Tuning an antibody against a Paenibacillus DUF5348 protein

The target was a DUF5348 domain-containing protein from Paenibacillus: MKDKIKAALIKLEPELKRVAKLIEEGENDGIYDREDPDAQYLRSMFNVISEDLSKTRRYIRQLSAPLVAEETIYKRPDGRYGSRTSYYTSGAAIEYLFTDSWGDQVWVYSHIEHNGEDYYIVNNPKLSLEGLRVRVKRLPMWD

The starting binder was an antibody Fv, with each chain numbered sequentially: VH: EVQLQESGAELMKPGASVKISCKATGYIDDFNVIEWIKQRPGHSLEWIGEIDINNGAPYYNEKVKGKVTFTADASSNTAYMQLSSLTSEDSAVYYCARMDLEGEYWGQGTTLTVSS VL: DIELTQSPATLSVTPGDSVSLSCRASQSVNKDLHWYQQKSHESPRLLIKYATIRESGIPSRFSGSGSGTDFTLSINSVETEDFGVYFCQQTGGLPLTFGGGTKLDIK

Predicted starting complex, target first:
């Protein structure tokens, strides 16, 4: 069942891209009458929908991207966390291995941000990044 | 393609200092860390430490404390390793290396001979 | 420091034999273990990364296995070009460390 769901989402992504592109073209072509309140309503709603489509497409691509490495990260002398091959900086997507107090493990998708003193994982800000297991995926250029 | 070119072989006397260079060419991105590795004849490889060429931030193996100094020149994309107070124990081949998600790249090695 | 112990120190074989080289870590390095080949007067050449992933351009007769503390490099049907010294390296903890090497010799 989970393989069927994944396959369906991957198959859906090109349609989400097509619709998002259509919305972008309408905005760029200036199709919305400035004096028509209903046209302005549609413009606003299409832009909100386009943002949600982009977020959904990012999740599908993240989910389906090929795994290229699983490695450990450390705080480096310049204050960034990284491995032998890459750094993690503000806004970077991360997939990390979370271990609960009973030893059960789950891979978690989140992002890294900086609070002025140190980097943290947005969905678990108290988690130490030192020695954290992460996995690296090759994502295509966003289109 | 990334390439690493090290400076040429050195013959030195005990007590002197030497500076070995590693120039990186090809595609280089924000991750620009050079590793330094020592290999004495007939021995295994020993990690000396690393330096980020972009910001000059070094990290040293504790075992080389006081022996080694890393510097870098970002404009020429070159890392440097200086060894001081040379002894016969410093006679070795010194490699620079770079690892990223696309591959692993090694310099050709710099042979240092310290002879009294 | 994480110590890597390679065995055997020397392995003498005839071309066509299949061999296994061992690397044991003093504490878990997960899958952060890499295998190198070094021929006389050459820089090390990466064969296997992250315990099991063959580097691009490396013949399929090379394979790696293991996780945690016990790792194996396998060479199916050794060829004359395979003779040299093999090192393991861990990147699971600082300082980075290498094993002492296994010399693969012709019998």
């Amino acid at each position: 069942m989970k393989d069927k769901i994944k396959a369906a989402l991957i198959k859906l992504e090109p349609e989400l891209k097509r619709v998002a592109k259509l919305i972008e073209e309408g905005e760029n072509d200036g199709i919305y009458d400035r004096e028509d309140p209903d046209a302005q309503y549609l413009r606003s709603m299409f832009n909100v929908i386009s943002e949600d489509l982009s977020k959904t497409r990012r999740y599908i691509r993240q989910l389906s991207a090929p795994l290229v490495a699983e490695e450990t990260i450390y705080k480096r002398p310049d204050g960034r966390y990284g491995s032998r091959t890459s750094y993690y900086t503000s806004g970077a997507a991360i997939e990390y291995l979370f271990t609960d107090s009973w030893g059960d493990q789950v891979w978690v998708y989140s992002h890294i941000e900086h609070n002025g003193e140190d980097y943290y994982i947005v969905n678990n800000p108290k988690l130490s990044l030192e020695g954290l297991r992460v996995r690296v995926k090759r994502l295509p250029m966003w289109d | 393609e990334v390439q690493l070119q090290e400076s040429g072989a050195e013959l030195m006397k005990p007590g002197a200092s030497v500076k070995i260079s590693c120039k990186a060419t090809g595609y280089i991105d924000d991750f620009n860390v050079i590793e330094w590795i020592k290999q004495r004849p007939g021995h295994s490889l020993e990690w000396i430490g690393e330096i980020d060429i972009n910001n000059g931030a070094p990290y040293y193996n504790e075992k080389v404390k006081g022996k080694v100094t890393f510097t870098a020149d970002a404009s020429s994309n070159t890392a440097y390793m200086q060894l001081s107070s040379l002894t016969s124990e410093d006679s070795a081949v010194y490699y620079c290396a770079r690892m990223d998600l696309e591959g692993e790249y090694w310099g050709q090695g710099t042979t240092l001979t310290v002879s009294s | 420091d994480i110590e890597l112990t390679q065995s055997p120190a020397t392995l003498s074989v005839t071309p066509g034999d299949s061999v296994s080289l061992s690397c044991r870590a003093s504490q878990s390095v997960n899958k952060d273990l890499h295998w190198y080949q070094q021929k006389s007067h050459e820089s090390p050449r990466l064969l296997i990364k992250y315990a099991t992933i063959r580097e691009s351009g490396i013949p399929s007769r090379f394979s790696g296995s293991g996780s945690g503390t016990d790792f194996t490099l396998s060479i199916n049907s050794v060829e004359t070009e395979d003779f040299g010294v093999y090192f393991c390296q861990q990147t699971g903890g600082l300082p980075l460390t290498f094993g002492g090497g296994t010399k693969l010799d012709i019998k």

Every structure and binding outcome described here was predicted by computer rather than measured.

With light Tyr50→Phe, the binder was predicted to hold the target less firmly. This CDR-L2 tyrosine had rested against the target's Ala69 and hydrogen-bonded to its Glu71. Phenylalanine lay against both residues but had no hydroxyl to offer the carboxylate, which suggested that the polar bond mattered. The starting design remained the running best.

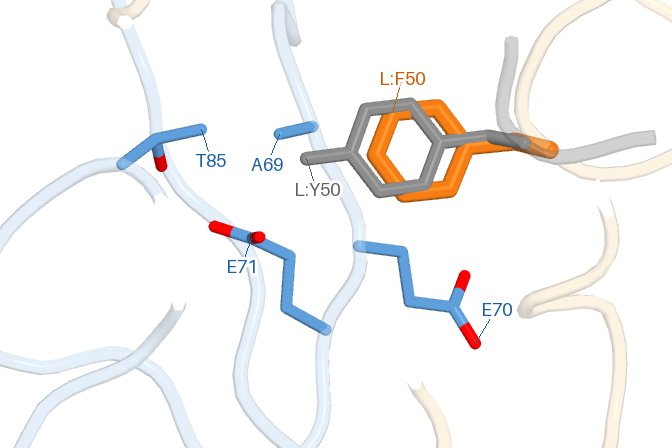
Light Tyr50→Phe near target Ala69 and Glu71, with the old side chain in gray, the new one in orange and target residues in blue. In every panel, a dashed line is a polar contact in that particular model; some don't hold up in repeat predictions, and the text doesn't count them.

Once light Asn30→Val and light Leu96→Tyr were introduced, the binder was expected to bind more tightly. In CDR-L1, valine leaned on the target's Arg133, as asparagine had. In CDR-L3, leucine had made no lasting contact, whereas tyrosine reached the target's Tyr74 and Arg84, packing against both and hydrogen-bonding to Tyr74. Heavy Glu35 also gained a salt bridge to target Arg84, and heavy Ala57 met target Asp78. The longer, polar side chain of tyrosine offered a plausible explanation, but neither mutation was tested alone. Both went into the running best.

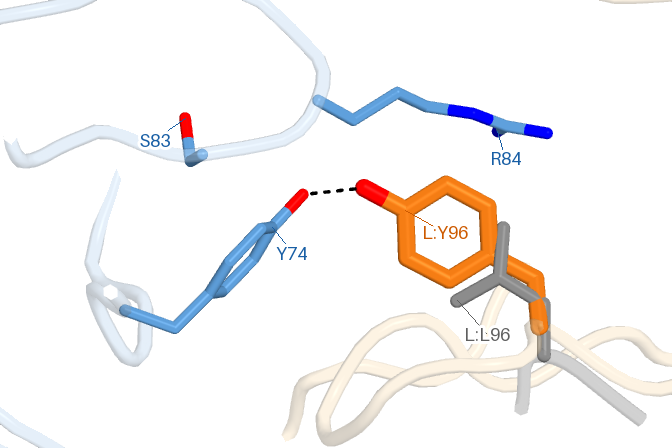
Light Leu96→Tyr beside target Tyr74, Ser83 and Arg84.

Heavy Phe31→Val was a large setback for predicted binding. The phenylalanine, in CDR-H1, had lain along the target loop from Arg84 to Tyr87. With valine there, the binder could no longer be placed reliably on the target. A short, branched side chain probably could not cover the surface that the broad ring had, and phenylalanine stayed.

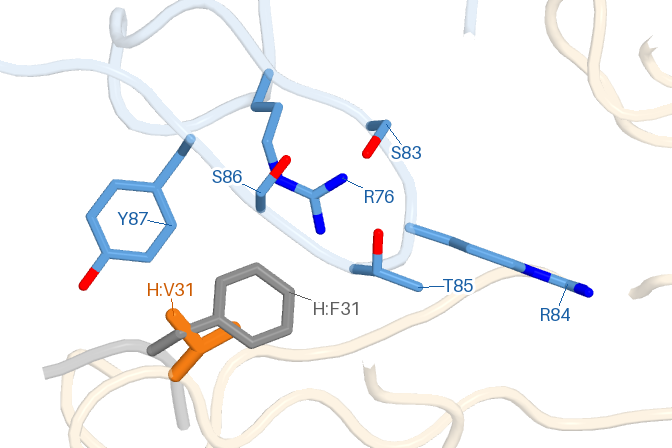
Heavy Phe31→Val with target Arg76 and the loop from Ser83 to Tyr87.

Following heavy Asp100→Glu and light Tyr50→Arg, modelled binding was essentially unaltered. Either acid at the CDR-H3 position only grazed the target's Thr85. The arginine kept tyrosine's contact with target Ala69 and replaced the hydrogen bond to target Glu71 with a salt bridge. This fitted the idea that the glutamate favored a polar partner, whether neutral or positive. Neither mutation was kept.

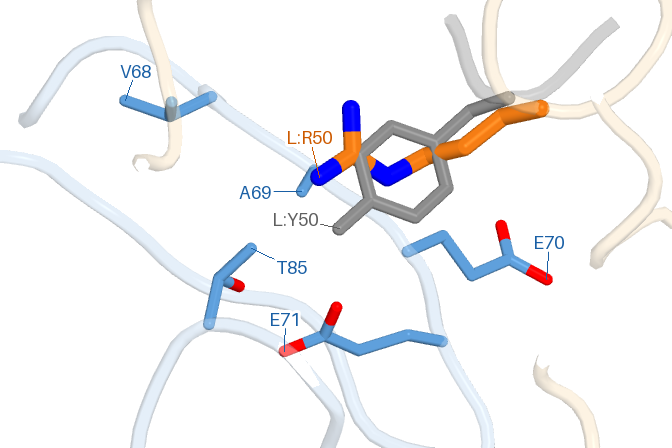
Light Tyr50→Arg alongside target Val68 through Glu71 and Thr85.

When heavy Phe31→Ser and heavy Tyr59→His were made, binding was predicted to be far poorer. The phenylalanine had covered the target's Arg84 to Tyr87 loop, and the CDR-H2 tyrosine had rested on its Pro77. This candidate yielded no trustworthy arrangement of the complex, so its new contacts were unknown. Given the valine result, losing the ring at heavy position 31 was the likelier cause, though histidine may have contributed. Both mutations were dropped.

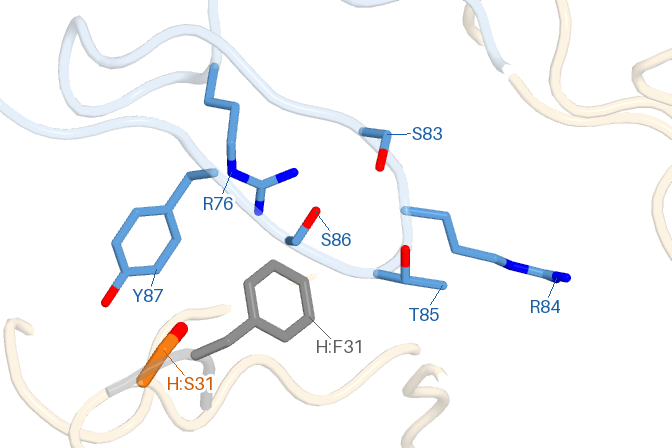
Heavy Phe31→Ser, overlaid on the earlier design's pose, near target Arg76 and Ser83 through Tyr87.

The computed effect of heavy Met99→Ala on binding, judged against the running best, was an improvement. Methionine in CDR-H3 had packed against the target's Arg84, and the much smaller alanine still did. Heavy Glu104 regained a salt bridge to that arginine, seen earlier in the starting design. Meanwhile, light Gln89 lost its hydrogen bond to the arginine, and heavy Leu101 came away from target Thr85. Trimming the side chain may have given the opposite charges room to pair. Alanine was carried forward.

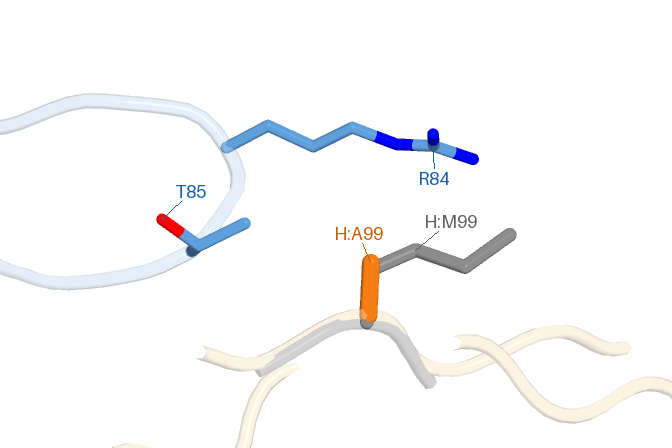
Heavy Met99→Ala next to target Arg84 and Thr85.

With heavy Asn55→His, the binder was predicted to hold the target about as firmly. The CDR-H2 asparagine had hydrogen-bonded to the target's Asp78, while histidine only brushed its Arg80 and Tyr87. The salt bridge from heavy Asp52 to target Arg80 also disappeared. The contacts did not explain why these losses cost so little. The running best kept asparagine.

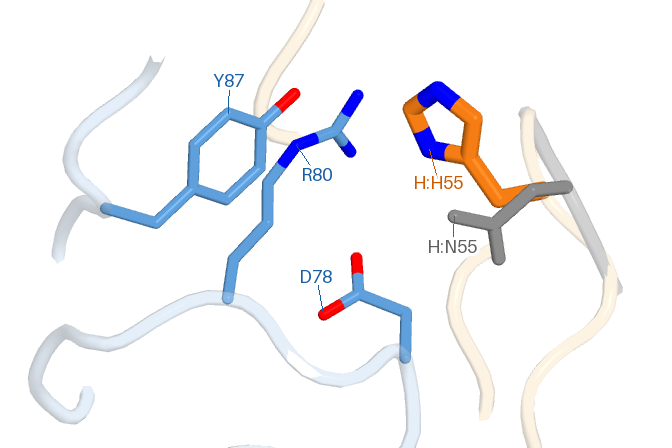
Heavy Asn55→His among target Asp78, Arg80 and Tyr87.

Once heavy Phe31→Trp was introduced, the binder was expected to bind much as before. Tryptophan covered the same target loop as phenylalanine, touched target Arg76 and hydrogen-bonded to the backbone of target Thr85. Light Gln89 also recovered its bond to target Arg84. Set beside valine and serine, this suggested that a broad aromatic face was what counted, with the extra contacts bringing no clear benefit. Phenylalanine was retained.

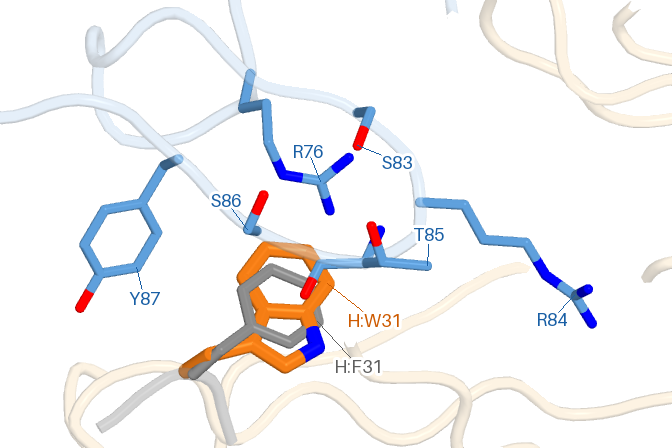
Heavy Phe31→Trp with target Arg76 and Ser83 through Tyr87.

Heavy Asp30→Leu together with heavy Leu101→Ser was a setback for predicted binding. The CDR-H1 position bonded to the target's Tyr87 through its backbone, so that link survived the swap. In CDR-H3, leucine had nestled against the target's Val68, Ser86 and Val136, and serine gave this up for a backbone hydrogen bond to target Arg138. Heavy Ala57 also lost touch with target Asp78. Uncovering the two hydrophobic valines may have been costly, although the mutations were not separated. Neither went forward.

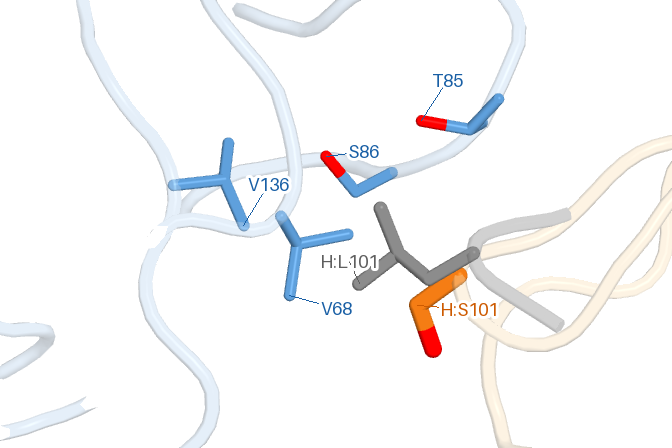
Heavy Leu101→Ser near target Val68, Thr85, Ser86 and Val136.

Following light Gln89→Arg, modelled binding was sharply reduced. The CDR-L3 glutamine had made only glancing contact with the target's Arg84, and its replacement put another positive charge close to that residue. Light Tyr36 lost its hydrogen bond to the target arginine, and light Tyr96 lost one to its backbone. Repulsion, perhaps with crowding, probably disturbed a pocket suited to receiving a positive side chain. Glutamine stayed.

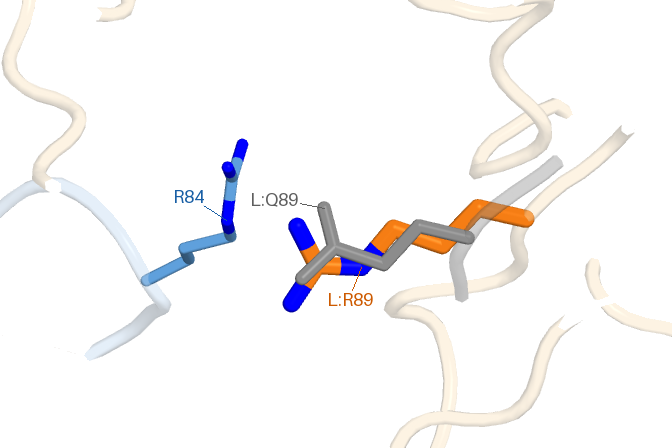
Light Gln89→Arg beside target Arg84.

When heavy Pro58→Ala and light Leu94→Tyr were made, binding was predicted to be better. Proline and alanine in CDR-H2 both merely skimmed the target's Pro77. In CDR-L3, leucine had touched only target Tyr74, while tyrosine kept that contact, extended to Pro77 and hydrogen-bonded to target Arg76. Light Thr91 gained a backbone hydrogen bond to target Tyr74, although heavy Tyr59 eased away from Pro77 and light Tyr96 lost its bond to the backbone of target Arg84. The new ring and hydroxyl seemed the likelier source of the gain, but the result belonged to the pair. Both joined the running best.

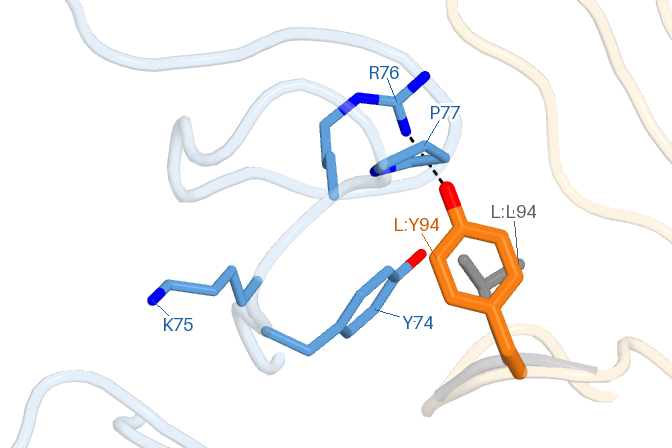
Light Leu94→Tyr along target Tyr74, Lys75, Arg76 and Pro77.

The computed effect of heavy Tyr59→Phe and light Tyr94→Trp on binding, judged against the running best, was a large reduction. Either ring at heavy position 59 made little contact with the target's Pro77. Tryptophan still lay against target Tyr74, but lacked tyrosine's contact with Pro77 and its hydrogen bond to target Arg76. Light Thr91 lost its backbone bond to Tyr74, while heavy Leu101 gained one to target Arg138. A tyrosine hydroxyl can accept a hydrogen bond from arginine, whereas tryptophan's ring nitrogen is a donor, which may explain part of the drop. The pair was discarded.

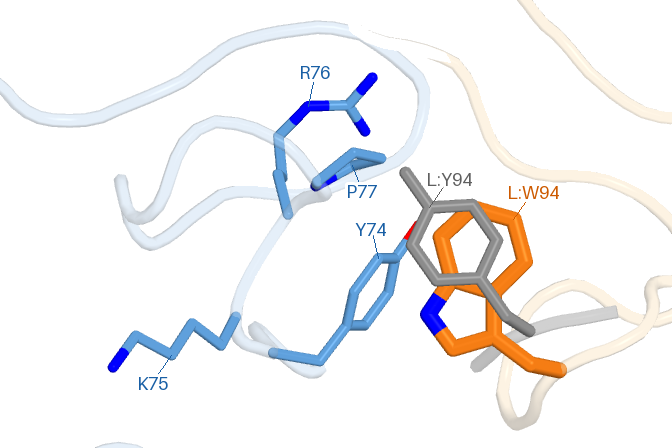
Light Tyr94→Trp along target Tyr74 through Pro77.

With light Thr52→Ser and light Gly92→Thr, the binder was predicted to hold the target about as firmly. Neither residue at the CDR-L2 position engaged the target consistently. The CDR-L3 glycine had lightly touched the target's Thr72 and Tyr74, and threonine formed a hydrogen bond to Thr72. Neighboring light Thr91, however, lost its backbone bond to Tyr74, so gain and loss may have cancelled. The running best was unchanged.

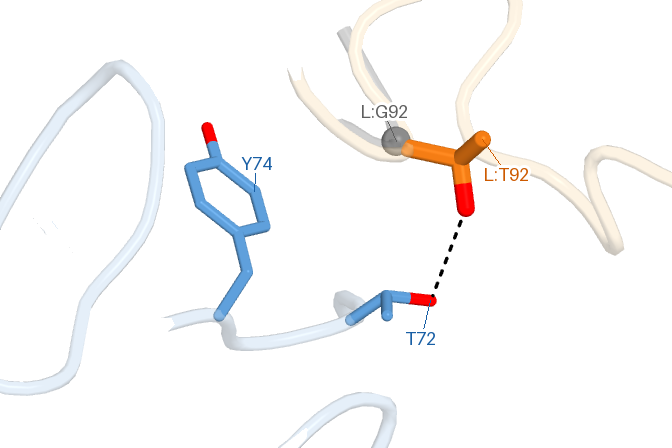
Light Gly92→Thr near target Thr72 and Tyr74.

Once light Gly92→Thr was introduced alone, the binder was again expected to bind much as before. This time threonine, like glycine, only grazed the target's Thr72 and Tyr74, which suggested that the previous candidate's new hydrogen bond was not dependable. Light Thr91 again lost its backbone bond to Tyr74, at no evident cost. Glycine stayed.

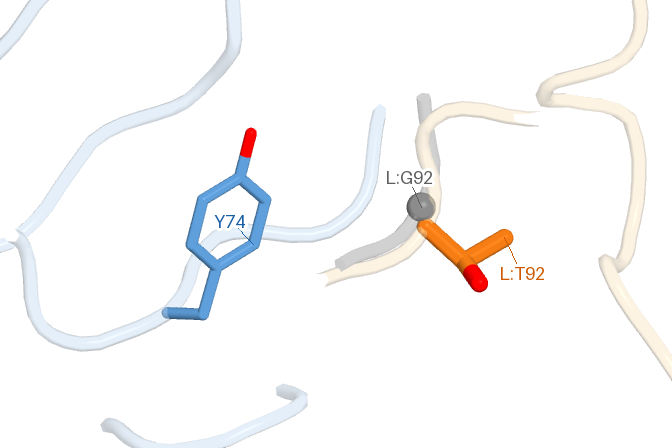
Light Gly92→Thr beside target Tyr74.

Heavy Glu35→Asp with light Gly92→Ala was predicted to be a wash. The CDR-H1 glutamate had packed against the target's Arg84 and formed a salt bridge with it, but the shorter aspartate made no persistent contact. Alanine skimmed target Thr72 and Tyr74 as glycine had, and light Thr91 once more lost its backbone bond. The contacts did not account for the tolerance, although the arginine's other partners may have sufficed. Neither mutation was kept.

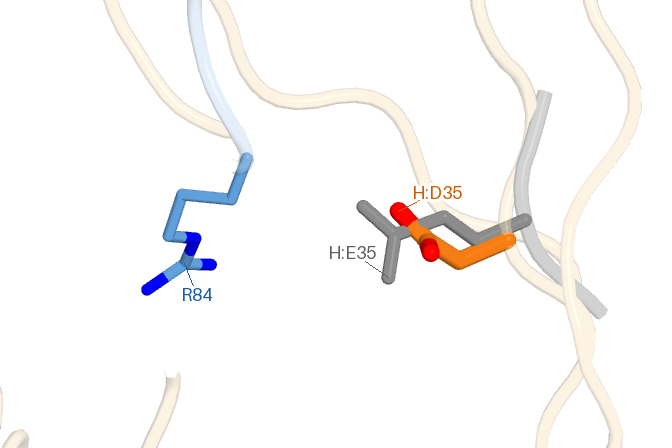
Heavy Glu35→Asp beside target Arg84.

The best design overall carried heavy Pro58→Ala and Met99→Ala with light Asn30→Val, Leu94→Tyr and Leu96→Tyr. It was predicted to bind far better than the starting antibody, and its interface was modelled with confidence.

Its sequence was: VH: EVQLQESGAELMKPGASVKISCKATGYIDDFNVIEWIKQRPGHSLEWIGEIDINNGAAYYNEKVKGKVTFTADASSNTAYMQLSSLTSEDSAVYYCARADLEGEYWGQGTTLTVSS VL: DIELTQSPATLSVTPGDSVSLSCRASQSVVKDLHWYQQKSHESPRLLIKYATIRESGIPSRFSGSGSGTDFTLSINSVETEDFGVYFCQQTGGYPYTFGGGTKLDIK

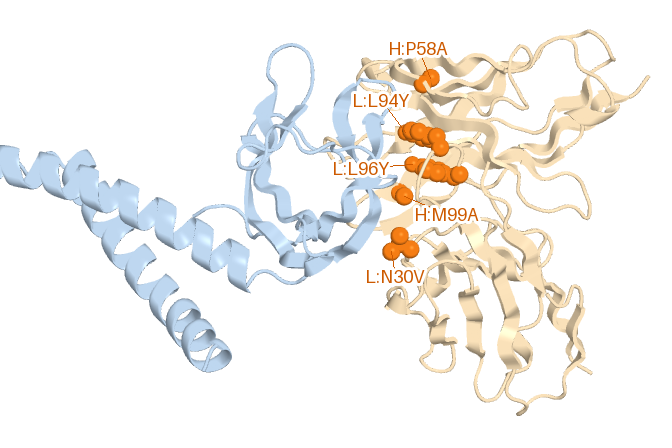
The whole final complex, with the target in pale blue, the binder in pale orange and side chains that differ from the start as orange spheres.

Against this arginine-rich surface, the predictions favored a binder combining acids with aromatic rings. The target's Arg84 was the hub, paired with heavy Glu35 and Glu104, hydrogen-bonded by light Tyr36 and flanked by light Thr91 and Tyr96. Beside it, a small alanine at heavy position 99 was preferred to methionine. Heavy Glu50, Asp52 and Glu102 and light Asp32 met the target's Arg76, Arg80, Arg138 and Arg133 respectively, though those acids were never varied.

The predictions also favored a large aromatic at heavy position 31 and a polar partner for target Glu71, such as tyrosine or arginine, at light position 50. Paired mutations pointed less directly to tyrosines at light positions 94 and 96, around target Tyr74, and to a hydrophobic side chain at heavy position 101. The changes to avoid were a small residue at heavy position 31, a positive charge at light position 89, a ring without its hydroxyl at light position 50 and, probably, tryptophan at light position 94.